Scientist: The target is the HTH LytTR-type domain-containing protein from Lactiplantibacillus pentosus.

Target sequence: MKNSVDGGKSMKFDVCICSEDFASGECFCQKFNGGPELSLVKRVCHLSSLKRVARYLTQKPNYQVYFVVFAHWDTYALKVCRLIRAVDKFAVISLVTTQPVNAMAIIQSRVYPLNTYSIGDSDLNRRIVTDLKASLRLPMIGSSQKNGGWFFFENKSISLQLPLLDVNYFQTADEPHKIDVVTNFSKRTVTAKLSEIVVANPSFIRVHRSFVVNVPNIEVMDRSLQMLMMNNGDQIPVARRMMAEVGARIRSFNAGEGGVIGVQ

Starting nanobody, numbered sequentially: QVQLQESGGGLVQAGGSLRLSCAASGSTFRFSGMGWYRQAPGKQRELVAHSLGTIYLLYADSVKGRFTISRDNAKNTVYLQMNSLKPEDTAVYYCNAIRISPPRPRTDYWGQGTQVTVSS

Backbone model:
């Protein structure tokens, strides 16, 4: 089954898995879909031949993320990488090996992958997410929305540049004048106030004196418990006086699927 | 102001040959790909052949072995040699060029089309 449909055009990352060995490609697909950190993937395509890769490249309208899964660099993997790079100098290409690889051969090929991973790495999904997050700072990867689906925020102390759909919520930190930024992938403490954050993007709403949430990332609102379940699995309390407004905001977001498309 | 101009279409008897040309003007950059699509009356436009990154030639199964695509990068021109033509090859043939450059993800350019008619 393909990944679930995202909440709008700003989450359009088509991921192409290129593997001549079908079993290895399917194994990687299973790992790739198994973590909440990769929830931003719109669609996964498994391309098992050079011809299929070529046909895909004639049809692709946007930037793409490619994973090339291989045991041996010298034939299929190299040819696919060269084809992708010849068509799209800006493609994000990641290499996933099932066997030890000669790193110097990869470097000398001038394919310029984002990174090379072992399929057996227990930390694989987190490392992939970290590397993709770094590459998504570039304006050439993203959605058709203004700012490419990025959240930008700056004050005297910090500058934040994050994919908006990764942002789950913000909370006050134990230290004065600091907040935690909680995404699908990380929690970081920065010098800022929730009052500055809540006005930085129309999708943010302050639900409690200690919490600002990103409405598209609310999975469940439990009215009896006065809690939100965020897409990253965290539970966030809602102040009693805010329950009606939060509920209305969720309904407005859900009713206006077009509000996710082309408004932001 | 990129413009693609096709030429070489026309009427030909089954079994005959035609050579289509498509020249790009208004740009000095090299395209990521150039190729040909076709559309018969009442049908959707379909891929015929494409030259990707000058290193890979892609053909539709229906034309493989009969059609040959080639490029002249110095002239920003793509050619389609069509041999052993069949009546089912009758369609309007459109030139396509692909550019991928930041900050835009991809731009497709299309020609006006040239009619190819294969009589029985």
């Amino acid at each position: 089954m393909k990944n679930s449909v995202d909440g709008g055009k700003s989450m359009k990352f088509d991921v192409c898995i290129c593997s001549e060995d079908f079993a290895s490609g399917e194994c990687f697909c299973q790992k790739f879909n198994g973590g909440p950190e990769l929830s931003l993937v719109k669609r996964v395509c498994h391309l098992s031949s050079l011809k299929r890769v070529a046909r895909y490249l004639t049809q692709k309208p946007n930037y793409q993320v490619y994973f090339v899964v291989f045991a041996h660099w010298d034939t299929y993997a190299l040819k696919v990488c060269r084809l992708i790079r010849a068509v799209d100098k800006f493609a994000v290409i990641s290499l996933v090996t099932t066997q030890p690889v000669n790193a110097m051969a990869i470097i000398q090929s001038r394919v310029y992958p984002l990174n090379t991973y072992s399929i057996g790495d227990s930390d694989l999904n987190r490392r992939i997410v970290t590397d993709l997050k770094a590459s998504l700072r570039l304006p050439m990867i993203g959605s058709s929305q203004k700012n490419g689906g990025w959240f930008f925020f700056e004050n005297k102390s910090i500058s934040l540049q994050l994919p908006l759909l990764d942002v789950n919520y913000f909370q006050t930190a134990d230290e004065p004048h600091k907040i935690d930024v909680v995404t699908n992938f990380s929690k970081r403490t920065v010098t800022a106030k929730l009052s500055e954050i809540v006005v930085a993007n129309p999708s943010f709403i302050r639900v409690h004196r200690s919490f600002v949430v990103n409405v598209p990332n609310i999975e469940v609102m439990d009215r009896s418990l006065q809690m939100l379940m965020m897409n990253n699995g965290d539970q966030i309390p809602v102040a009693r006086r805010m329950m009606a407004e939060v509920g209305a905001r969720i309904r407005s977001f859900n009713a206006g699927e077009g509000g996710v498309i082309g408004v932001q | 102001q990129v413009q693609l101009q096709e030429s070489g279409g026309g009427l030909v008897q089954a079994g005959g040959s035609l050579r289509l040309s498509c020249a790009a003007s208004g740009s000095t950059f090299r395209f990521s790909g150039m190729g040909w699509y076709r559309q018969a009356p009442g049908k959707q436009r379909e891929l015929v052949a494409h030259s990707l990154g000058t290193i890979y030639l892609l053909y539709a199964d229906s034309v493989k072995g009969r059609f040959t695509i080639s490029r002249d990068n110095a002239k920003n021109t793509v050619y389609l040699q069509m041999n052993s033509l069949k009546p089912e090859d009758t369609a309007v043939y459109y030139c396509n060029a692909i550019r991928i450059s930041p900050p835009r993800p991809r731009t497709d350019y299309w020609g006006q089309g040239t009619q190819v008619t294969v009589s029985s």

Colleague: Every structure and outcome here is computed by a predictive model, not measured.

Scientist: In the binder, CDR2's L58 rests against target K51, A54 and R55, and CDR3's P102 against target F90. What happens to binding with L58I and P102H?

Colleague: It's predicted to weaken, so the start remains the running best. I58 keeps only target A54, while H102 leaves F90 to hydrogen-bond with the target's Q64 backbone. The binder shifts, and its D61 loses a salt bridge to target K51. Those lost contacts probably outweigh the new bond.

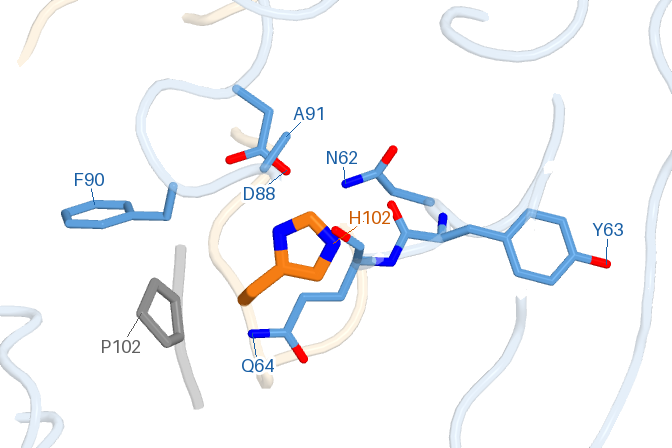
P102H near target Q64 and F90, with the old side chain gray, the new one orange and target residues blue. Dashes in these pictures mark polar contacts in a single prediction; some don't hold up in repeat predictions, and the text doesn't count them.

Scientist: G53 in CDR2 grazes target A86 and V87. Is binding lost with G53V plus P102L, at the target F90 contact?

Colleague: Yes, predicted binding declines sharply. No reliable pose emerges, so there are no new contacts to interpret. Valine may crowd a spot suited to glycine, though the leucine could contribute.

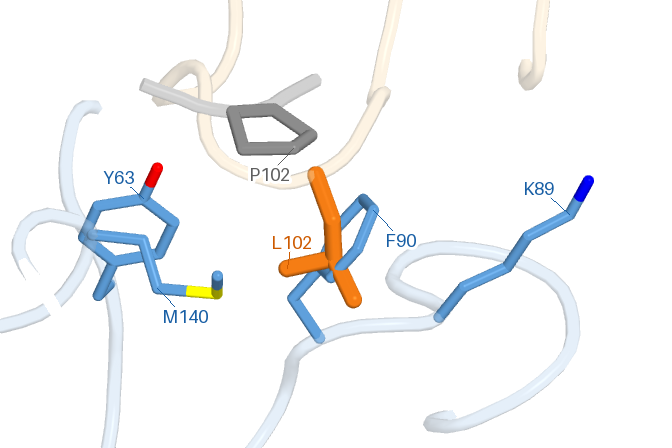
P102L overlaid on the earlier pose, near target Y63, K89 and F90.

Scientist: CDR3's R106 hydrogen-bonds to the backbone of target L57, T58 and K60 and lies along Q59 to P61. Which direction does binding move with R106Q and P102M?

Colleague: It stays about flat in the prediction, so neither is kept. M102 still meets target F90. Q106 touches target K60 without the backbone bonds, but the pose shifts and binder D108 forms a salt bridge with that lysine, which may compensate.

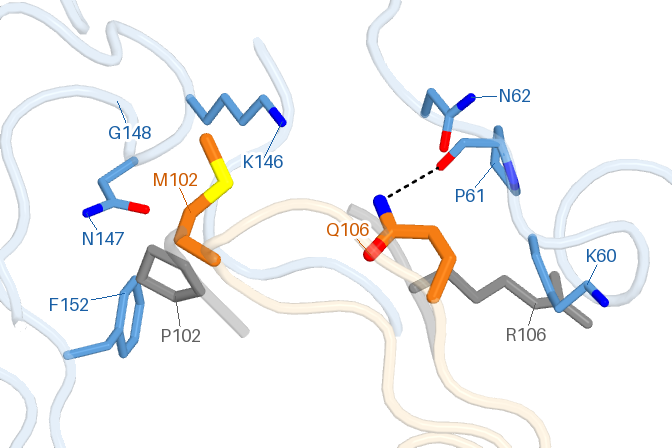
R106Q and P102M, with target K60, P61, N62 and F152.

Scientist: I98 in CDR3 only brushes target T58. What if we go with I98R and replace the backbone-binding arginine through R106Y?

Colleague: Modelled binding gets weaker. In a shifted pose, R98 bonds to the backbone of target L57, T58 and Q59, while Y106 lies along target Q59 to P61 and bonds to K60's backbone. These contacts don't explain the decline.

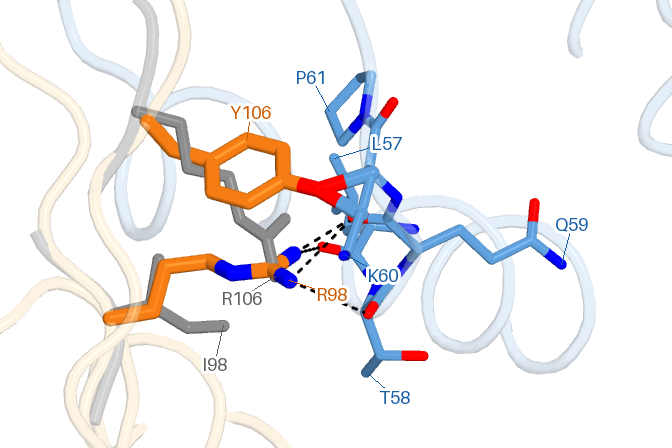
R106Y and I98R beside the target stretch from L57 to P61.

Scientist: CDR2's Y56 sits against target L50, A54 and L83, and CDR3's P105 skims target N62. Is binding lost with Y56L and P105A?

Colleague: Yes, it's predicted to fall steeply, with no dependable pose. Leucine may cover that hydrophobic helical surface less well than an aromatic ring, but the two changes aren't separated.

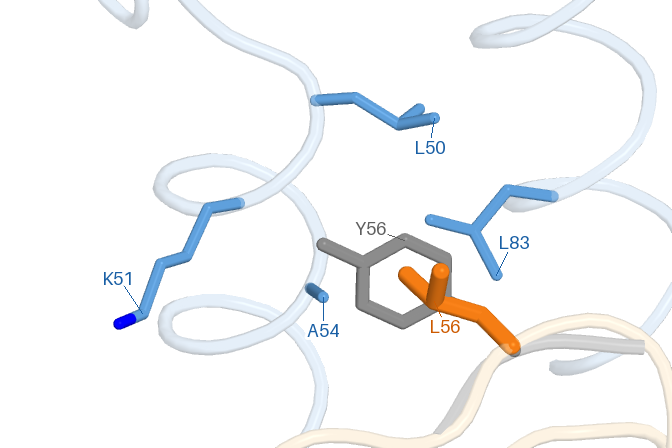
Y56L overlaid on the earlier pose, among target L50, A54 and L83.

Scientist: Which way does binding move with G53D and Y59W? The glycine lightly touches target A86 and V87, and Y59, also in CDR2, just reaches target K51 and R55.

Colleague: Far downward in the prediction, and the binder can't be placed reliably. Both variants replacing G53 fare badly, which suggests there is little room for a side chain, although each carries another change.

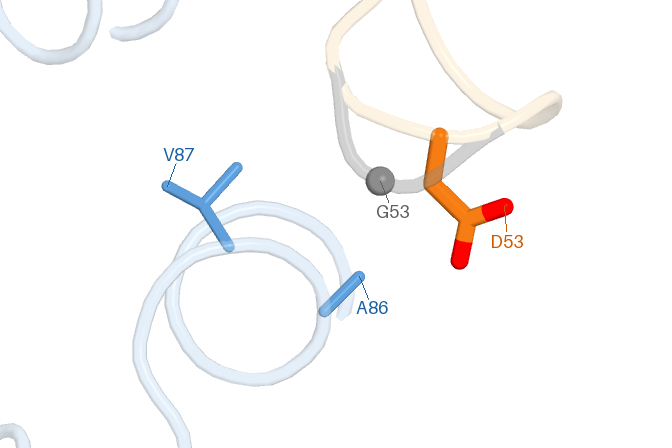
G53D overlaid on the earlier pose, beside target A86 and V87.

Scientist: S32 in CDR1 touches target V87 and hydrogen-bonds to its backbone. What happens with S32F plus P105L, at the edge of target N62?

Colleague: Predicted binding gets much weaker, leaving the pose uncertain. Phenylalanine has no hydroxyl to offer and needs far more room than serine, so it may disrupt that close polar contact.

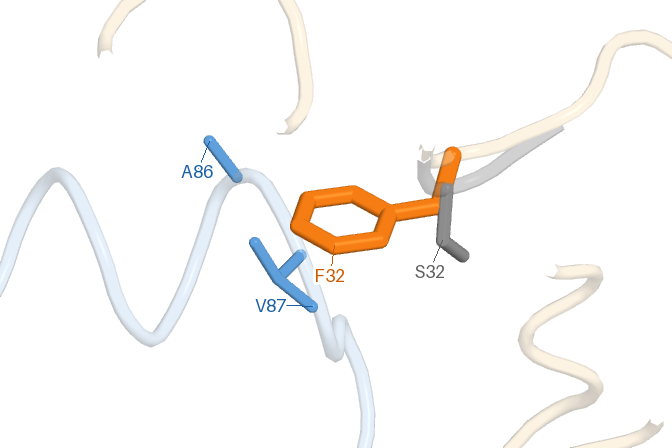
S32F overlaid on the earlier pose, beside target A86 and V87.

Scientist: Back in CDR3, I98 hardly reaches target T58, and P102 leans on target F90. Is binding lost with I98F and P102G?

Colleague: No, the model predicts a gain, and this variant becomes the running best. The pose adjusts, with F98 against target V87 and G102 only grazing target F90. The ring may add useful hydrophobic contact while glycine lets the loop resettle, but neither can take sole credit.

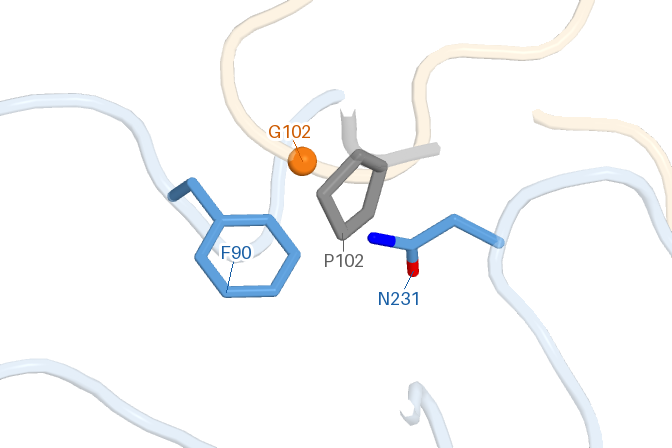
P102G with target F90 and N231.

Scientist: In this design, binder R106 bonds to the backbone of target L57 and T58 and touches Q59. Binder Y56 still covers target L50, A54 and L83. Which direction does binding move with Y56R and R106K?

Colleague: Sharply downward, as modelled, with no trustworthy pose. Arginine would put a charge on a hydrophobic patch, and lysine offers fewer hydrogen-bonding options than arginine. Either could hurt.

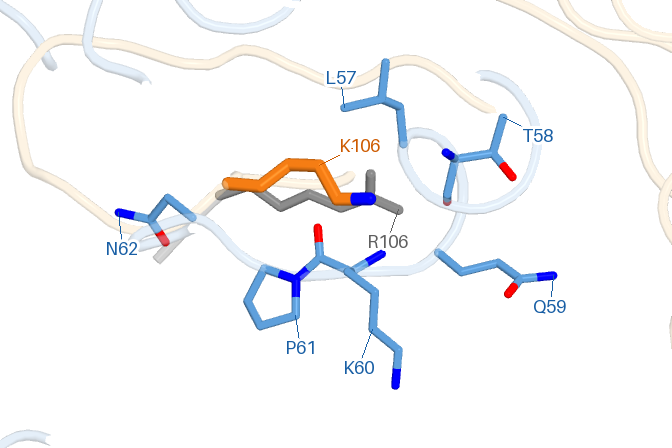
R106K overlaid on the earlier pose, along target L57 to N62.

Scientist: In CDR3, I100 contacts target D88, and R104 brushes target Y63. What happens if we go with I100Y and R104G?

Colleague: Predicted binding improves, and both changes join the running best. Y100 spans target V87, D88 and F90. As the pose shifts, binder P103 gains target F90 and binder D108 gains target K60. The benefit could come from the broader contact or from glycine letting the loop rearrange.

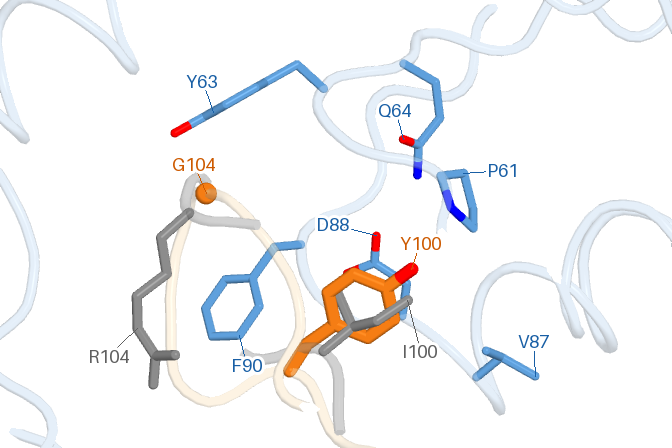
I100Y and R104G, with target Y63, V87, D88 and F90.

Scientist: Binder G102 skims target F90, and binder P105 now rests on target Y63. Is binding lost with G102P and P105L?

Colleague: No, it's predicted to be roughly preserved, and the running best stands. P102 meets target F90 and F152, while L105 only grazes target N62 and Y63. Binder P103 trades target F90 for Y63, binder R106 gains a backbone bond to target N62, and binder L52 loses target V87. Gains and losses plausibly cancel.

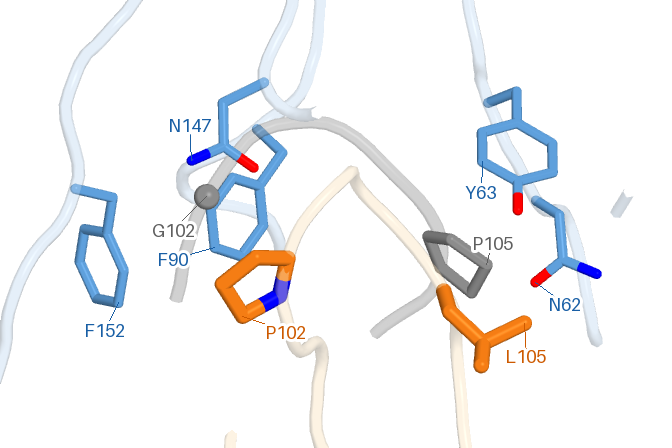
P105L and G102P, with target N62, Y63, F90 and F152.

Scientist: CDR2's H50 lies against target T58. Binder R106 now bonds to the backbone of target L57, T58 and Q59 and touches K60. Where does binding go with H50Y and R106I?

Colleague: A long way down in the prediction, and no clear pose remains. Isoleucine's side chain can't make those bonds, but the R106Q variant also lacks them and holds level. Crowding by the larger Y50 may therefore contribute.

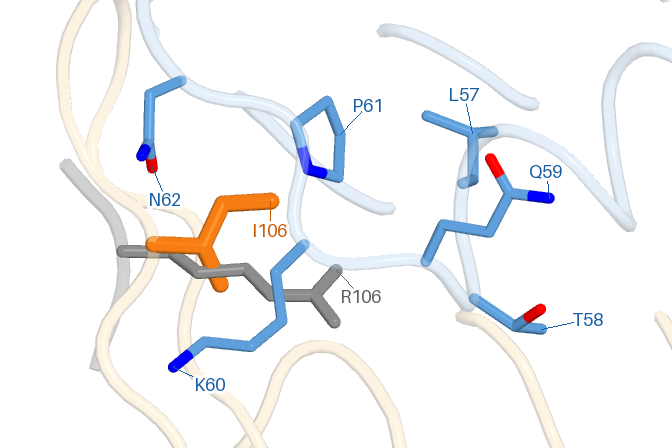
R106I overlaid on the earlier pose, along target L57 to N62.

Scientist: What happens with S32H and G102W? The serine still bonds to the target's V87 backbone, and the glycine has just a glancing contact with target F90.

Colleague: Binding is expected to weaken, so neither is kept. H32 touches target V87 without the hydrogen bond. In a shifted pose, W102 takes over target F90 from binder P103, and binder G104 gains a backbone bond to target Y63. Losing serine's bond is a plausible cost, consistent with the S32F variant.

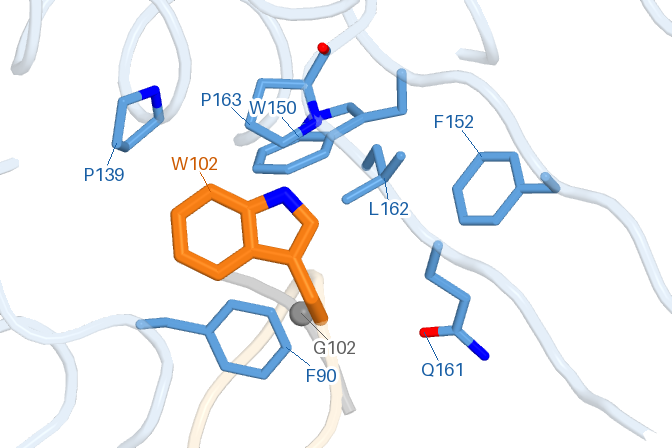
G102W with target F90, P139, W150 and F152.

Scientist: Binder Y100 covers target V87, D88 and F90, and binder P105 sits on target Y63. Is binding lost with Y100V and P105L?

Colleague: No, predicted binding is gained, making this the running best. The pose moves, V100 keeps only target D88, and L105 has no consistent target contact. The contacts don't account for the gain, but it suggests the tyrosine ring is dispensable.

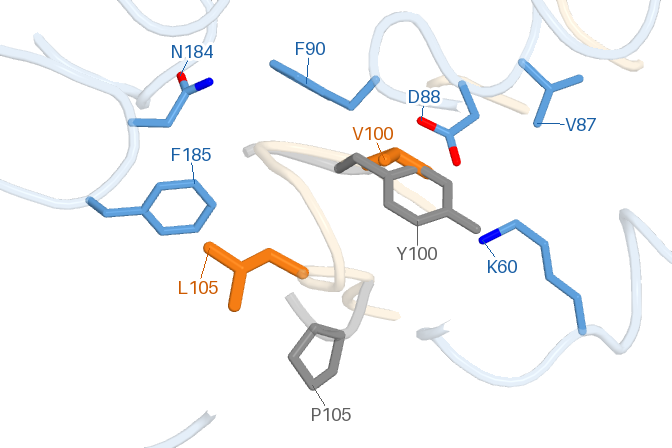
Y100V and P105L, with target K60, V87, D88 and F90.

Scientist: Which design comes out best overall?

Colleague: That one, which carries I98F, I100V, P102G, R104G and P105L relative to the start. It's predicted to bind far better than the starting nanobody, with a confidently modelled interface.

Its sequence is: QVQLQESGGGLVQAGGSLRLSCAASGSTFRFSGMGWYRQAPGKQRELVAHSLGTIYLLYADSVKGRFTISRDNAKNTVYLQMNSLKPEDTAVYYCNAFRVSGPGLRTDYWGQGTQVTVSS

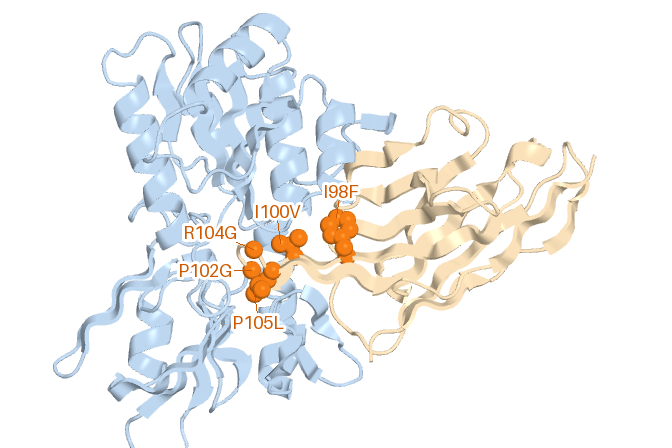
The whole final complex, with the target pale blue, the binder pale orange and side chains that differ from the start as orange spheres.

Scientist: So what does this target want from a binder?

Colleague: The predictions favor hydrophobic cover for its helices. CDR2 supplies much of it: aromatic Y56 on target L50, A54 and L83, L52 on target A54, T58 and V87, I55 on target R82 and A86, and L58 on target K51, A54 and R55. Polar residues complete the fit, with binder H50 against target T58, a small S32 bonding to the target's V87 backbone, R106 bonding to the target's L57 and T58 backbone, and framework D61 pairing with target K51.

All the retained changes lie in CDR3. There the favored combination is aromatic F98 on target V87, compact V100 on target D88 and P103 on target F90, flanked by glycines.

Because the changes come in pairs, individual blame is uncertain. Still, the predictions argue against bulk at binder positions 32 and 50, adding a side chain at 53, or replacing Y56 with leucine or arginine. They also favor keeping L58 and R106, since no variant replacing either improves.